# An antibody Fv against a Trichoderma CFEM domain-containing protein

The starting design was an antibody Fv that sat against a largely helical face of a CFEM domain-containing protein from Trichoderma, touching it with all three heavy-chain CDR loops and the third light-chain loop. The structures and the changes in binding were all computed, and none was measured in the laboratory.

Target sequence: MKSFVSTLYITLLTTSVLTVTALDAQTCFEVCSKPAIEEQCPSAAVECTCKNEEFISLLYMCIQRTCQESLNEAEAIHTNMCE

Starting design: VH: EVKLQQSGAELARPGTSVKLSCKASGYNFNSYEMQWIKQRPGQGLEWIGAVYAEKGNKRFSQKFKGKATLTADKSSSTAYMQLSSLSSEDSAVYFCARLLNLFSYYYYDNEDYWGQGTSVTVSA VL: DIVMTQSQKFMSTSIGDRVSITCKASQNIGNNVAWYQQKPGQSPKLLIYSASSRYTGVPDRFIGSESGTDFTLTISNMQSEDLADYFCQQESLTSIAFGAGTKLELK

In silico complex, binder last:
Amino acid sequence: MKSFVSTLYITLLTTSVLTVTALDAQTCFEVCSKPAIEEQCPSAAVECTCKNEEFISLLYMCIQRTCQESLNEAEAIHTNMCE
Amino acid sequence: EVKLQQSGAELARPGTSVKLSCKASGYNFNSYEMQWIKQRPGQGLEWIGAVYAEKGNKRFSQKFKGKATLTADKSSSTAYMQLSSLSSEDSAVYFCARLLNLFSYYYYDNEDYWGQGTSVTVSA
Amino acid sequence: DIVMTQSQKFMSTSIGDRVSITCKASQNIGNNVAWYQQKPGQSPKLLIYSASSRYTGVPDRFIGSESGTDFTLTISNMQSEDLADYFCQQESLTSIAFGAGTKLELK
Repeated sequence: MKSFVSTLYITLLTTSVLTVTALDAQTCFEVCSKPAIEEQCPSAAVECTCKNEEFISLLYMCIQRTCQESLNEAEAIHTNMCE
Repeated sequence: EVKLQQSGAELARPGTSVKLSCKASGYNFNSYEMQWIKQRPGQGLEWIGAVYAEKGNKRFSQKFKGKATLTADKSSSTAYMQLSSLSSEDSAVYFCARLLNLFSYYYYDNEDYWGQGTSVTVSA
Repeated sequence: DIVMTQSQKFMSTSIGDRVSITCKASQNIGNNVAWYQQKPGQSPKLLIYSASSRYTGVPDRFIGSESGTDFTLTISNMQSEDLADYFCQQESLTSIAFGAGTKLELK
């Protein structure tokens, strides 16, 4: 369930805004990667998830617009999977 | 204040093309998708596609591939949609919108904004 | 591709009533559903996102719910300003789709 992940923020104690940590990057990556696999790479084969251009485009487009506060970490998850 | 200002009404002949614009202000245009939606008179809403200006990525409804071309100009914070080979079925109001991202992990910065709509009329 | 079906095109209701508008997805889409209100000559306005979360400024009488692939927008105390068209909307990674809409009318 992608529902509301509480965004934790260091701006504590006041009108605090919750901020994303590196631990949230895996969860945000999965918000995008699970539907991308279901839609474009249902076998989950590495040849698809690492080389299929439409899969990669949809995954990164989702990550870039959804995981902005952990963007570098979330993108690195895919890069590391394909190395 | 966020505003999506769309270009004025278009009257076109069948077989021609028209290019609509949507100028965004009040937020970082590059960081969000711009969506385009069609509504024929008395009908529901049809999603056409989206462009993410920062990277130029696009998504399209299959129905509108080949009909609509989506572009974005980062320097002017303006999205464009060109409709080609116009027919009477293309007569509609066209909205630009920054739709709330249903995949979003965070509540803030996940907002919904619509332009005022542009009427396109295709007649012989 | 995913189709969102609103089987009731029109619904008659009265001020103060509870009314429920339904929408069925053609496949499992999780909670990636929104509800919009549209009045004549206006752009659509977001009411509900993530199936059950109210958007900023939306009154408490608007209640979204889900059961499997069935999604419901309930208005718990119908007001005159709630007379409008209502659309469900889904999002997948490749596309967005809207239901055909349900128009609320007074009896």

Numbering runs sequentially along each chain. Antibody residues are marked heavy or light, and residues with no chain name belong to the target.

Target Arg65 lay at the center of the site, forming salt bridges with heavy Glu33 and light Glu91, with the like charge of heavy Arg59 nearby. CDR-H2 covered Met61 and Gln64. In CDR-H3, heavy Asn101 hydrogen-bonded to Arg65 and Thr66, while heavy Phe103 rested on Val31 and Pro35. From CDR-L3, light Leu93 lay against Pro35, Ala36, Glu39 and Cys62.

Each mutant was built on and compared with the baseline, meaning the best design up to that point.

## Heavy F103W and light T94G

The pairing of heavy F103W with light T94G was disfavored by the calculation and was dropped. Heavy Phe103 had covered target Val31 and Pro35, while light Thr94 had touched Leu58 and hydrogen-bonded to Glu39 through both side chain and backbone. Tryptophan demands more room, and glycine removes a hydroxyl and loosens the loop. Either could have contributed, and the mutant had no reliable pose to inspect.

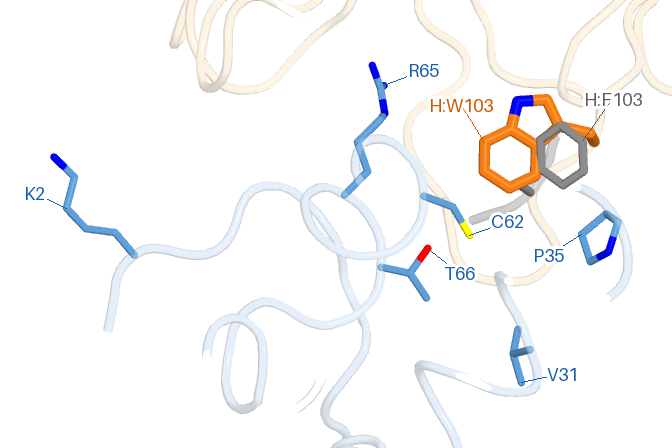
Heavy F103W is shown near target Val31, Pro35 and Cys62, with the old side chain gray, the new one orange and target residues blue. In every panel, a dashed line is a polar contact in that particular model; the text goes by what most predictions agree on, which may be fewer bonds.

## Heavy E33D and light N32F

Computed binding went down with heavy E33D and light N32F, so the baseline stood. Heavy Glu33 had lain against target Met61 and paired with Arg65, whereas light Asn32 had only grazed Lys2. The mutant could not be placed with confidence. Aspartate keeps the charge but may be too short for the salt bridge, although a cost from the added phenylalanine could not be excluded.

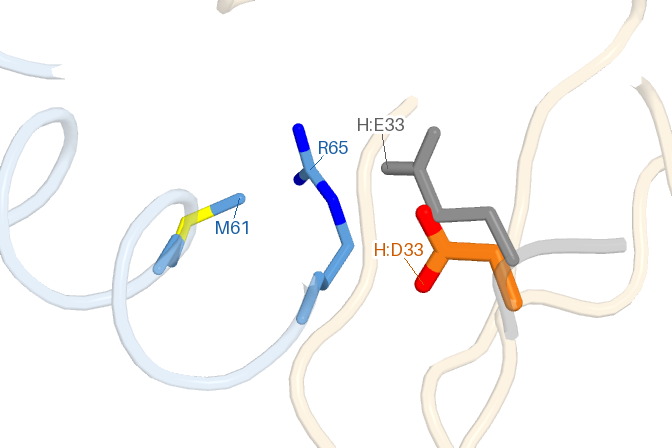
Heavy E33D is shown with target Met61 and Arg65.

## Heavy E33R

Heavy E33R was predicted to impair binding and was not kept. It replaced a salt-bridge partner of target Arg65 with a positive side chain, in a region that already held heavy Arg59. No dependable pose emerged, but loss of the ion pair and added repulsion were plausible causes.

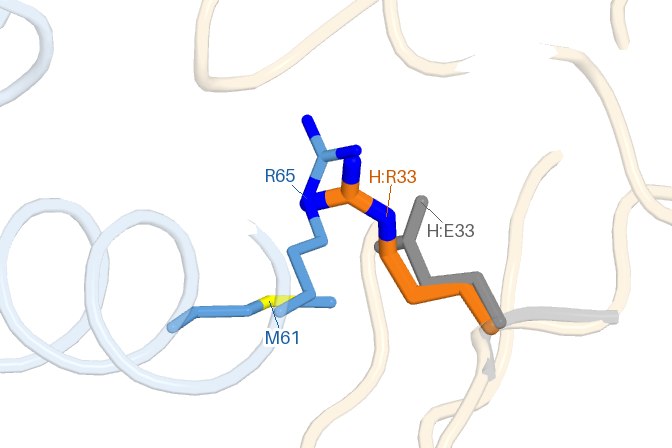
Heavy E33R is laid onto the baseline pose beside target Met61 and Arg65.

## Light S92H and light L93P

With light S92H and L93P together, the modelled interaction got weaker, and both were discarded. Light Ser92 had scarcely reached target Glu39, but light Leu93 had covered the patch around Pro35 and made a backbone hydrogen bond to Glu39. Proline offers less reach and no amide hydrogen, while histidine adds bulk next door. The new arrangement was uncertain, and the two effects could not be separated.

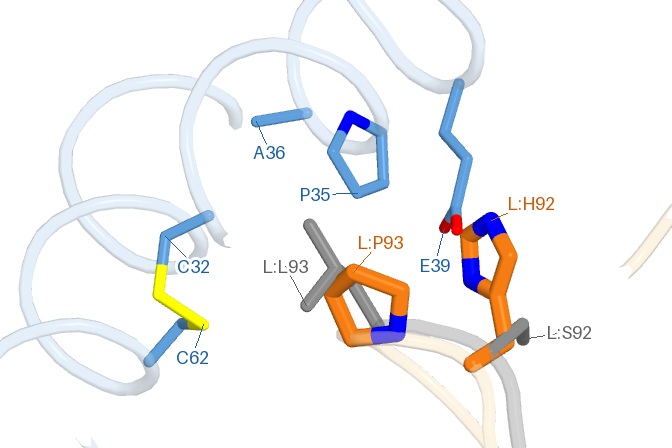
Light S92H and L93P are overlaid on the baseline pose near target Pro35, Ala36, Glu39 and Cys62.

## Heavy F103W

On its own, heavy F103W was predicted to destabilize the complex, and phenylalanine stayed. Its contacts with target Val31 and Pro35 gave way to no well-defined pose. Tryptophan thus carried a cost even with light Thr94 intact, perhaps because its fused rings fitted poorly where a single ring had lain.

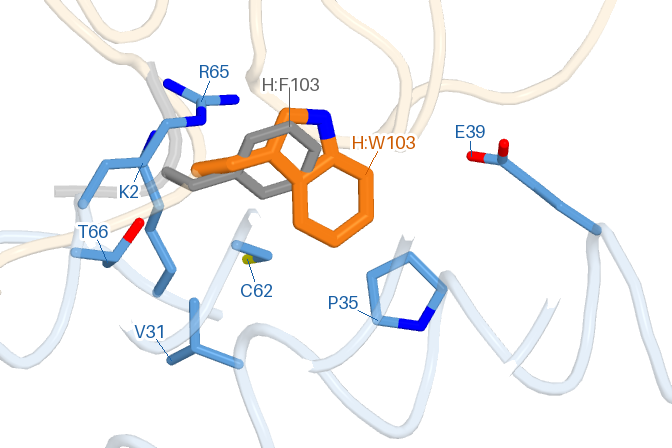
Heavy F103W is superimposed on the baseline pose among target Val31, Pro35, Cys62 and Thr66.

## Heavy Y108D

Heavy Y108D was predicted to improve binding and entered the baseline. The tyrosine had leaned on target Glu69 and hydrogen-bonded to it, whereas the aspartate made no lasting contact with the target. Elsewhere, light Leu93 gained contact with Leu58. Heavy Tyr106 left Val20, heavy Asn101 lost its hydrogen bond to Arg65, and light Thr94 lost its backbone bond to Glu39. These changes, mostly losses, did not explain the gain.

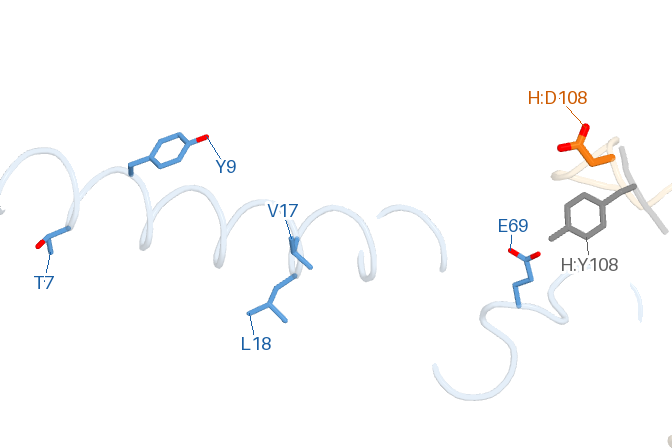
Heavy Y108D is shown with target Thr7, Tyr9, Val17, Leu18 and Glu69.

## Heavy S31Q and heavy F103W

Computed binding fell sharply when heavy S31Q was combined with heavy F103W, and neither was retained. In the baseline, heavy Ser31 hydrogen-bonded through its backbone to target Gln68, and heavy Phe103 rested on Pro35. The mutant lacked a credible pose. Tryptophan had already been disfavored alone, but on a different baseline, so the glutamine's share of the loss remained unknown.

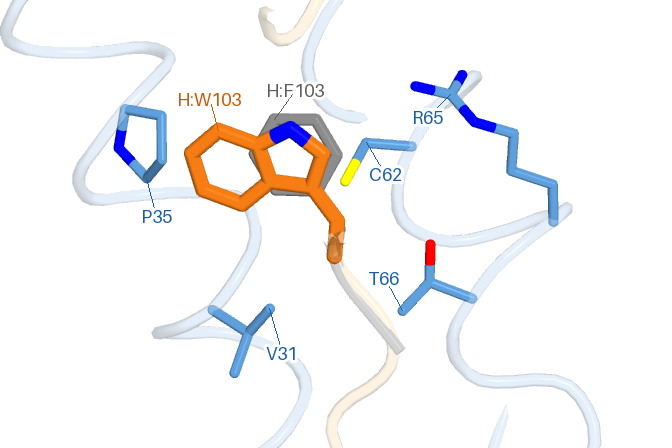
Heavy F103W is laid onto the baseline pose near target Val31, Pro35, Cys62 and Arg65.

## Light L93P

Light L93P alone weakened the modelled interaction and was set aside. Leucine had spanned target Pro35, Ala36, Glu39, Leu58 and Cys62. Proline kept only Pro35 from that group and made a backbone hydrogen bond to Arg65, with the Fv in a different pose. Its compact ring probably could not bridge the two helical segments as leucine had.

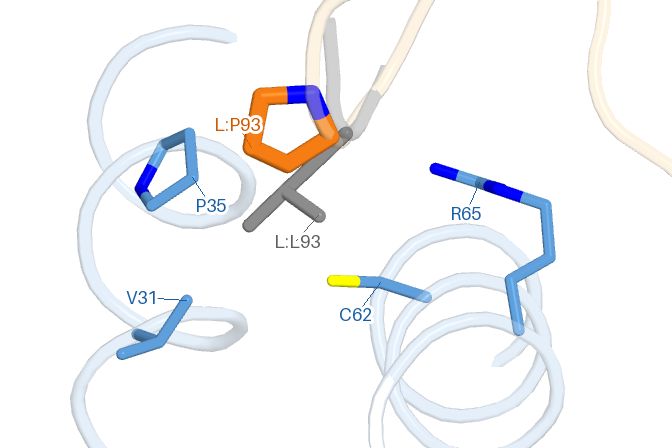
Light L93P is shown near target Val31, Pro35, Cys62 and Arg65, with the baseline antibody laid onto the new pose.

## Heavy K55R

Heavy K55R was strongly disfavored by the calculation, leaving the baseline unchanged. Lysine had lain against target Gln64, and the arginine mutant could not be positioned reliably. Since both residues are positive, the broad guanidinium group may have been harder to accommodate, but the contacts did not account for so large a loss.

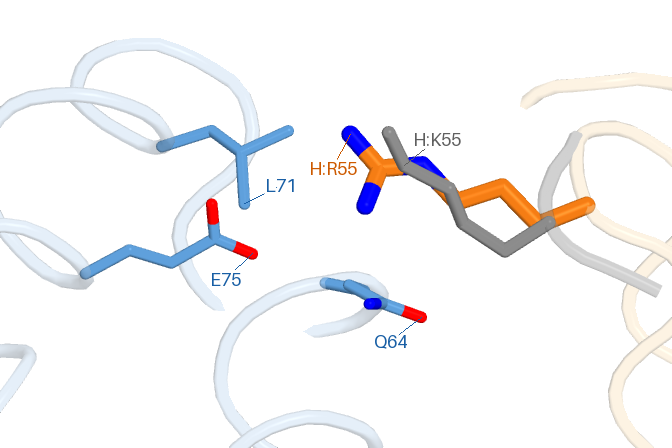
Heavy K55R is shown with target Gln64, Leu71 and Glu75.

## Heavy F103M

Heavy F103M was predicted to impair binding severely and was rejected. Phenylalanine had rested on target Pro35, whereas methionine yielded no trustworthy pose. Methionine is hydrophobic but flexible, and it lacks the flat aromatic face that often pairs well with proline. Taken with the tryptophan result, this suggested that the position depended on shape as well as hydrophobicity.

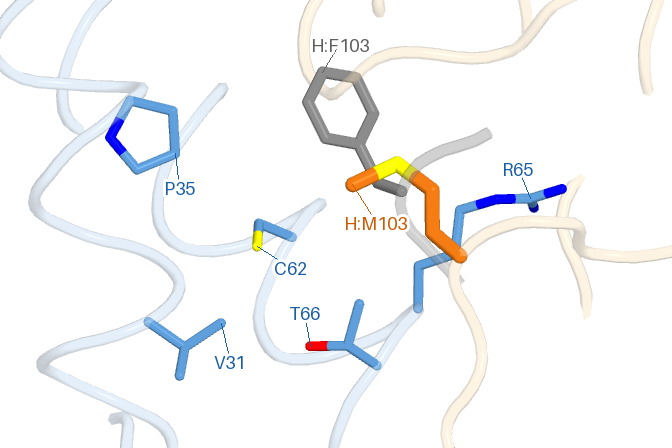
Heavy F103M is shown among target Val31, Pro35, Cys62, Arg65 and Thr66.

## Light S92P

The modelled interaction became much weaker with light S92P, so serine remained. It had only brushed target Glu39 and Arg65, too little to explain the loss, and the mutant's placement was unresolved. Proline may have distorted the backbone between light Glu91 and light Leu93, both of which engaged the target directly.

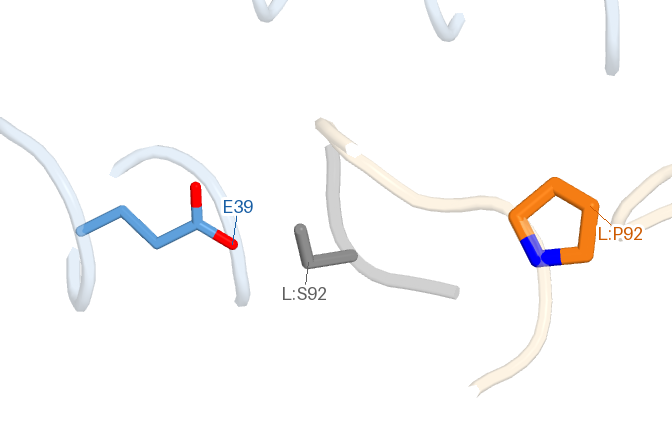
Light S92P is overlaid on the baseline pose beside target Glu39.

## Heavy Y52L

Computed binding went up with heavy Y52L, which was carried forward. Tyrosine had contacted target Gln64 and Arg65 and hydrogen-bonded to the Gln64 backbone. Leucine gave up that bond but stayed against both residues.

The pose shifted, so that heavy Asn101 gained a hydrogen bond to the Arg65 backbone and the backbone of light Leu93 gained one to Arg65. Light Leu93 no longer lay against Glu39, nor light Thr94 against Leu58. The smaller side chain may have let the loops settle more favorably around Arg65.

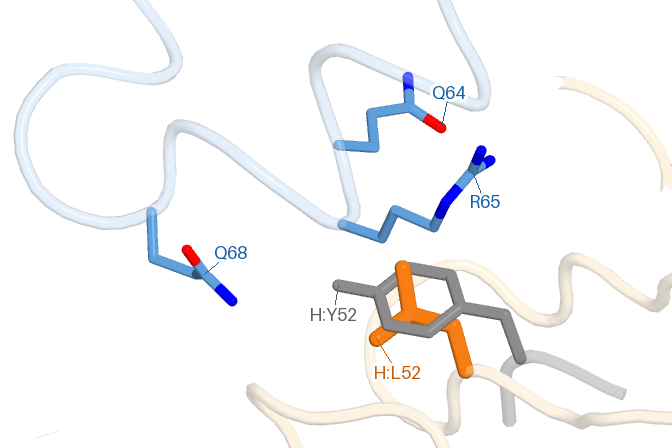
Heavy Y52L is shown with target Gln64, Arg65 and Gln68.

## Heavy S104R and light I29V

Together, heavy S104R and light I29V were predicted to stabilize the complex, and both joined the baseline. Heavy Ser104 had made only glancing contact with target Thr66. Arginine lay along Thr66, hydrogen-bonded to its backbone and to Gln68, and formed a salt bridge with Glu69. Light residue 29 had no persistent target contact before or after. A long, positive hydrogen-bond donor suits a helix end followed by an acidic loop, making arginine the likelier contributor, although this mutant did not separate the two mutations.

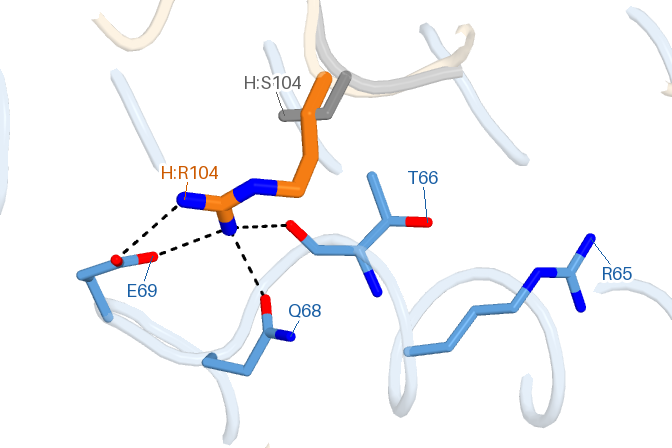
Heavy S104R is shown with target Arg65, Thr66, Gln68 and Glu69.

## Heavy R104Y

Heavy R104Y sent computed binding steeply down and was not adopted. Tyrosine touched target Leu23 and Thr66 but reproduced neither arginine's hydrogen bonds nor its salt bridge to Glu69. The pose moved, bringing heavy Arg59 onto Met61 and taking heavy Phe103 off Cys62. Aromatic bulk appeared to be a poor substitute for the charged, polar network.

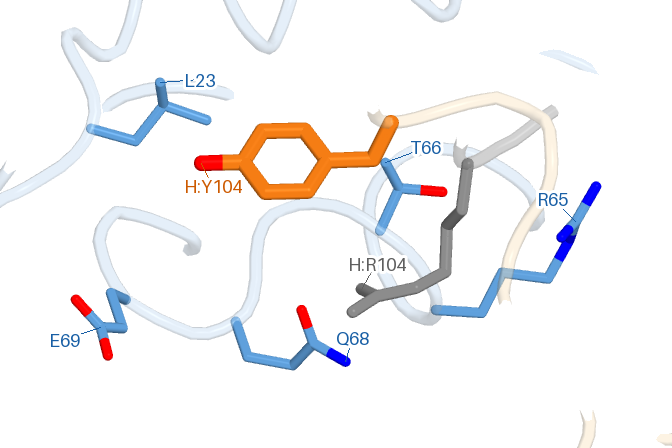
Heavy R104Y is shown near target Leu23, Thr66, Gln68 and Glu69.

## Heavy R104K

Heavy R104K left computed binding essentially unchanged, and the baseline kept arginine. Lysine preserved the contact with target Thr66, the hydrogen bond to Gln68 and the salt bridge with Glu69. The bond to the Thr66 backbone disappeared, while heavy Phe103 gained contact with Pro35. Set beside serine and tyrosine, lysine suggested that the important feature was a positive charge on a long side chain.

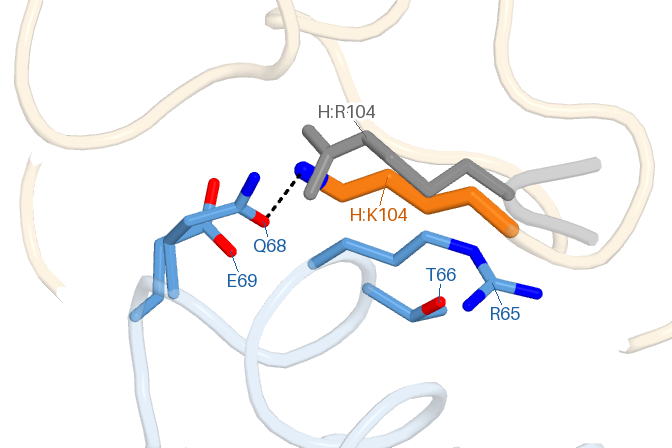
Heavy R104K is shown beside target Arg65, Thr66, Gln68 and Glu69.

## Heavy Y32M and light L93I

The calculation strongly disfavored heavy Y32M with light L93I, and the baseline held. Heavy Tyr32 had just skimmed target Gln68, and methionine made no consistent contact. At light position 93, isoleucine retained Pro35, Cys62 and the backbone bond to Arg65 but lost Ala36 and Leu58.

In the shifted pose, heavy Glu33 and heavy Leu52 met Met61, and heavy Lys55 traded Gln64 for a salt bridge with Glu75. Heavy Leu52 left Arg65, and heavy Ser31 lost its bond to Gln68. Isoleucine's branching near the backbone may have spoiled the fit, but neither mutation could be blamed alone.

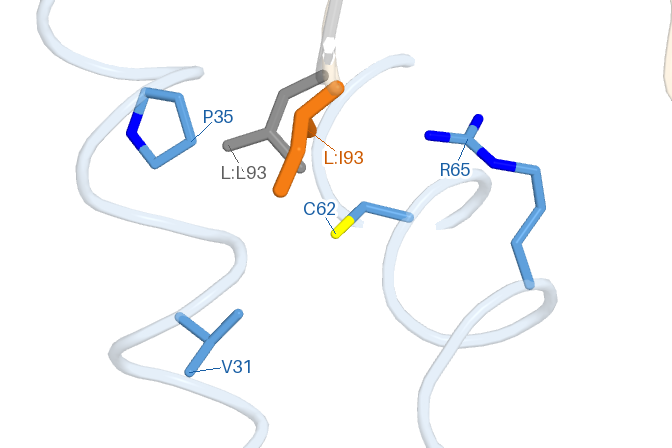
Light L93I is shown near target Val31, Pro35, Cys62 and Arg65, with the baseline antibody superimposed on the new pose.

## Heavy F103Y

The modelled interaction was about as strong with heavy F103Y as without it, so the mutation was not carried forward. Phenylalanine had contacted target Val31 and Cys62. Tyrosine kept Val31, which heavy Tyr106 now also touched. Unlike tryptophan and methionine, tyrosine preserves the single six-membered aromatic ring, which probably explained why it was tolerated.

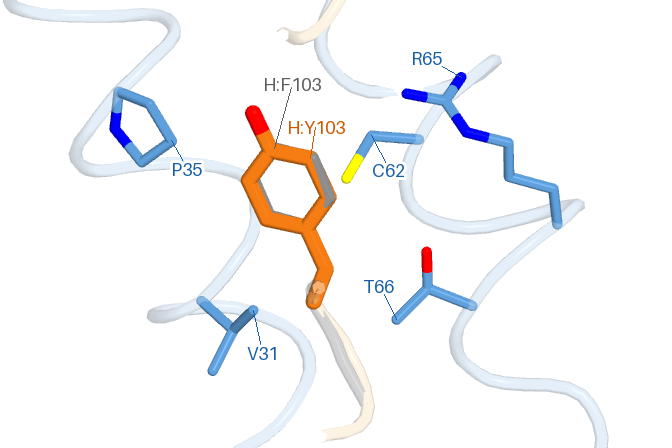
Heavy F103Y is shown among target Val31, Pro35, Cys62 and Thr66.

## Light L93Q

Light L93Q was predicted to destabilize the complex greatly and was discarded. Leucine had covered target Pro35, Ala36, Leu58 and Cys62 while its backbone bonded to Arg65. No convincing pose was found with glutamine. Although it is similar in size, its amide would presumably have had to shed water against a nonpolar patch offering few hydrogen bonds in return.

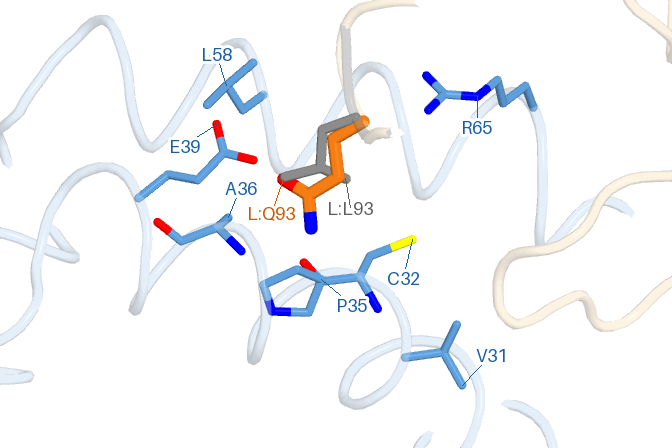
Light L93Q is laid onto the baseline pose near target Pro35, Ala36, Leu58 and Arg65.

## The best design and what the target favors

The best design carried heavy Y52L, S104R and Y108D together with light I29V. Its predicted binding was far better than that of the starting design, and confidence in its modelled interface was moderate.

Final design: VH: EVKLQQSGAELARPGTSVKLSCKASGYNFNSYEMQWIKQRPGQGLEWIGAVLAEKGNKRFSQKFKGKATLTADKSSSTAYMQLSSLSSEDSAVYFCARLLNLFRYYYDDNEDYWGQGTSVTVSA VL: DIVMTQSQKFMSTSIGDRVSITCKASQNVGNNVAWYQQKPGQSPKLLIYSASSRYTGVPDRFIGSESGTDFTLTISNMQSEDLADYFCQQESLTSIAFGAGTKLELK

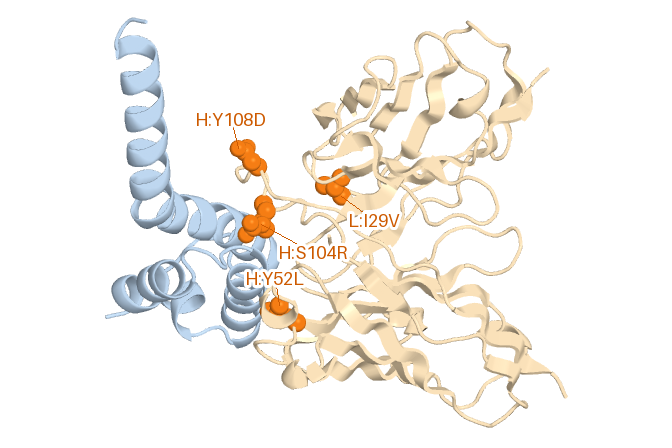
The whole final complex is shown with the target pale blue, the antibody pale orange and the side chains that differ from the start as orange spheres.

The predictions favored a binder that matched the target's charges. Target Arg65 was held between heavy Glu33 and light Glu91, with hydrogen bonds from heavy Asn101 and the backbone of light Leu93. The adjoining Gln68 and Glu69 were best served by a long positive side chain, arginine or lysine, at heavy position 104.

On the nonpolar helical surface, the predictions favored particular shapes: leucine at light position 93 across Pro35, Ala36, Leu58 and Cys62, and phenylalanine or tyrosine at heavy position 103 against Val31. Beside Gln64, they preferred leucine to tyrosine at heavy position 52 and lysine to arginine at heavy position 55. Aspartate was preferred to tyrosine at heavy position 108, for no reason evident in the contacts.

The changes to avoid, by the same predictions, were charge reversal at heavy position 33, tyrosine at heavy position 104, tryptophan or methionine at heavy position 103, glutamine at light position 93, and proline at light position 92 or 93.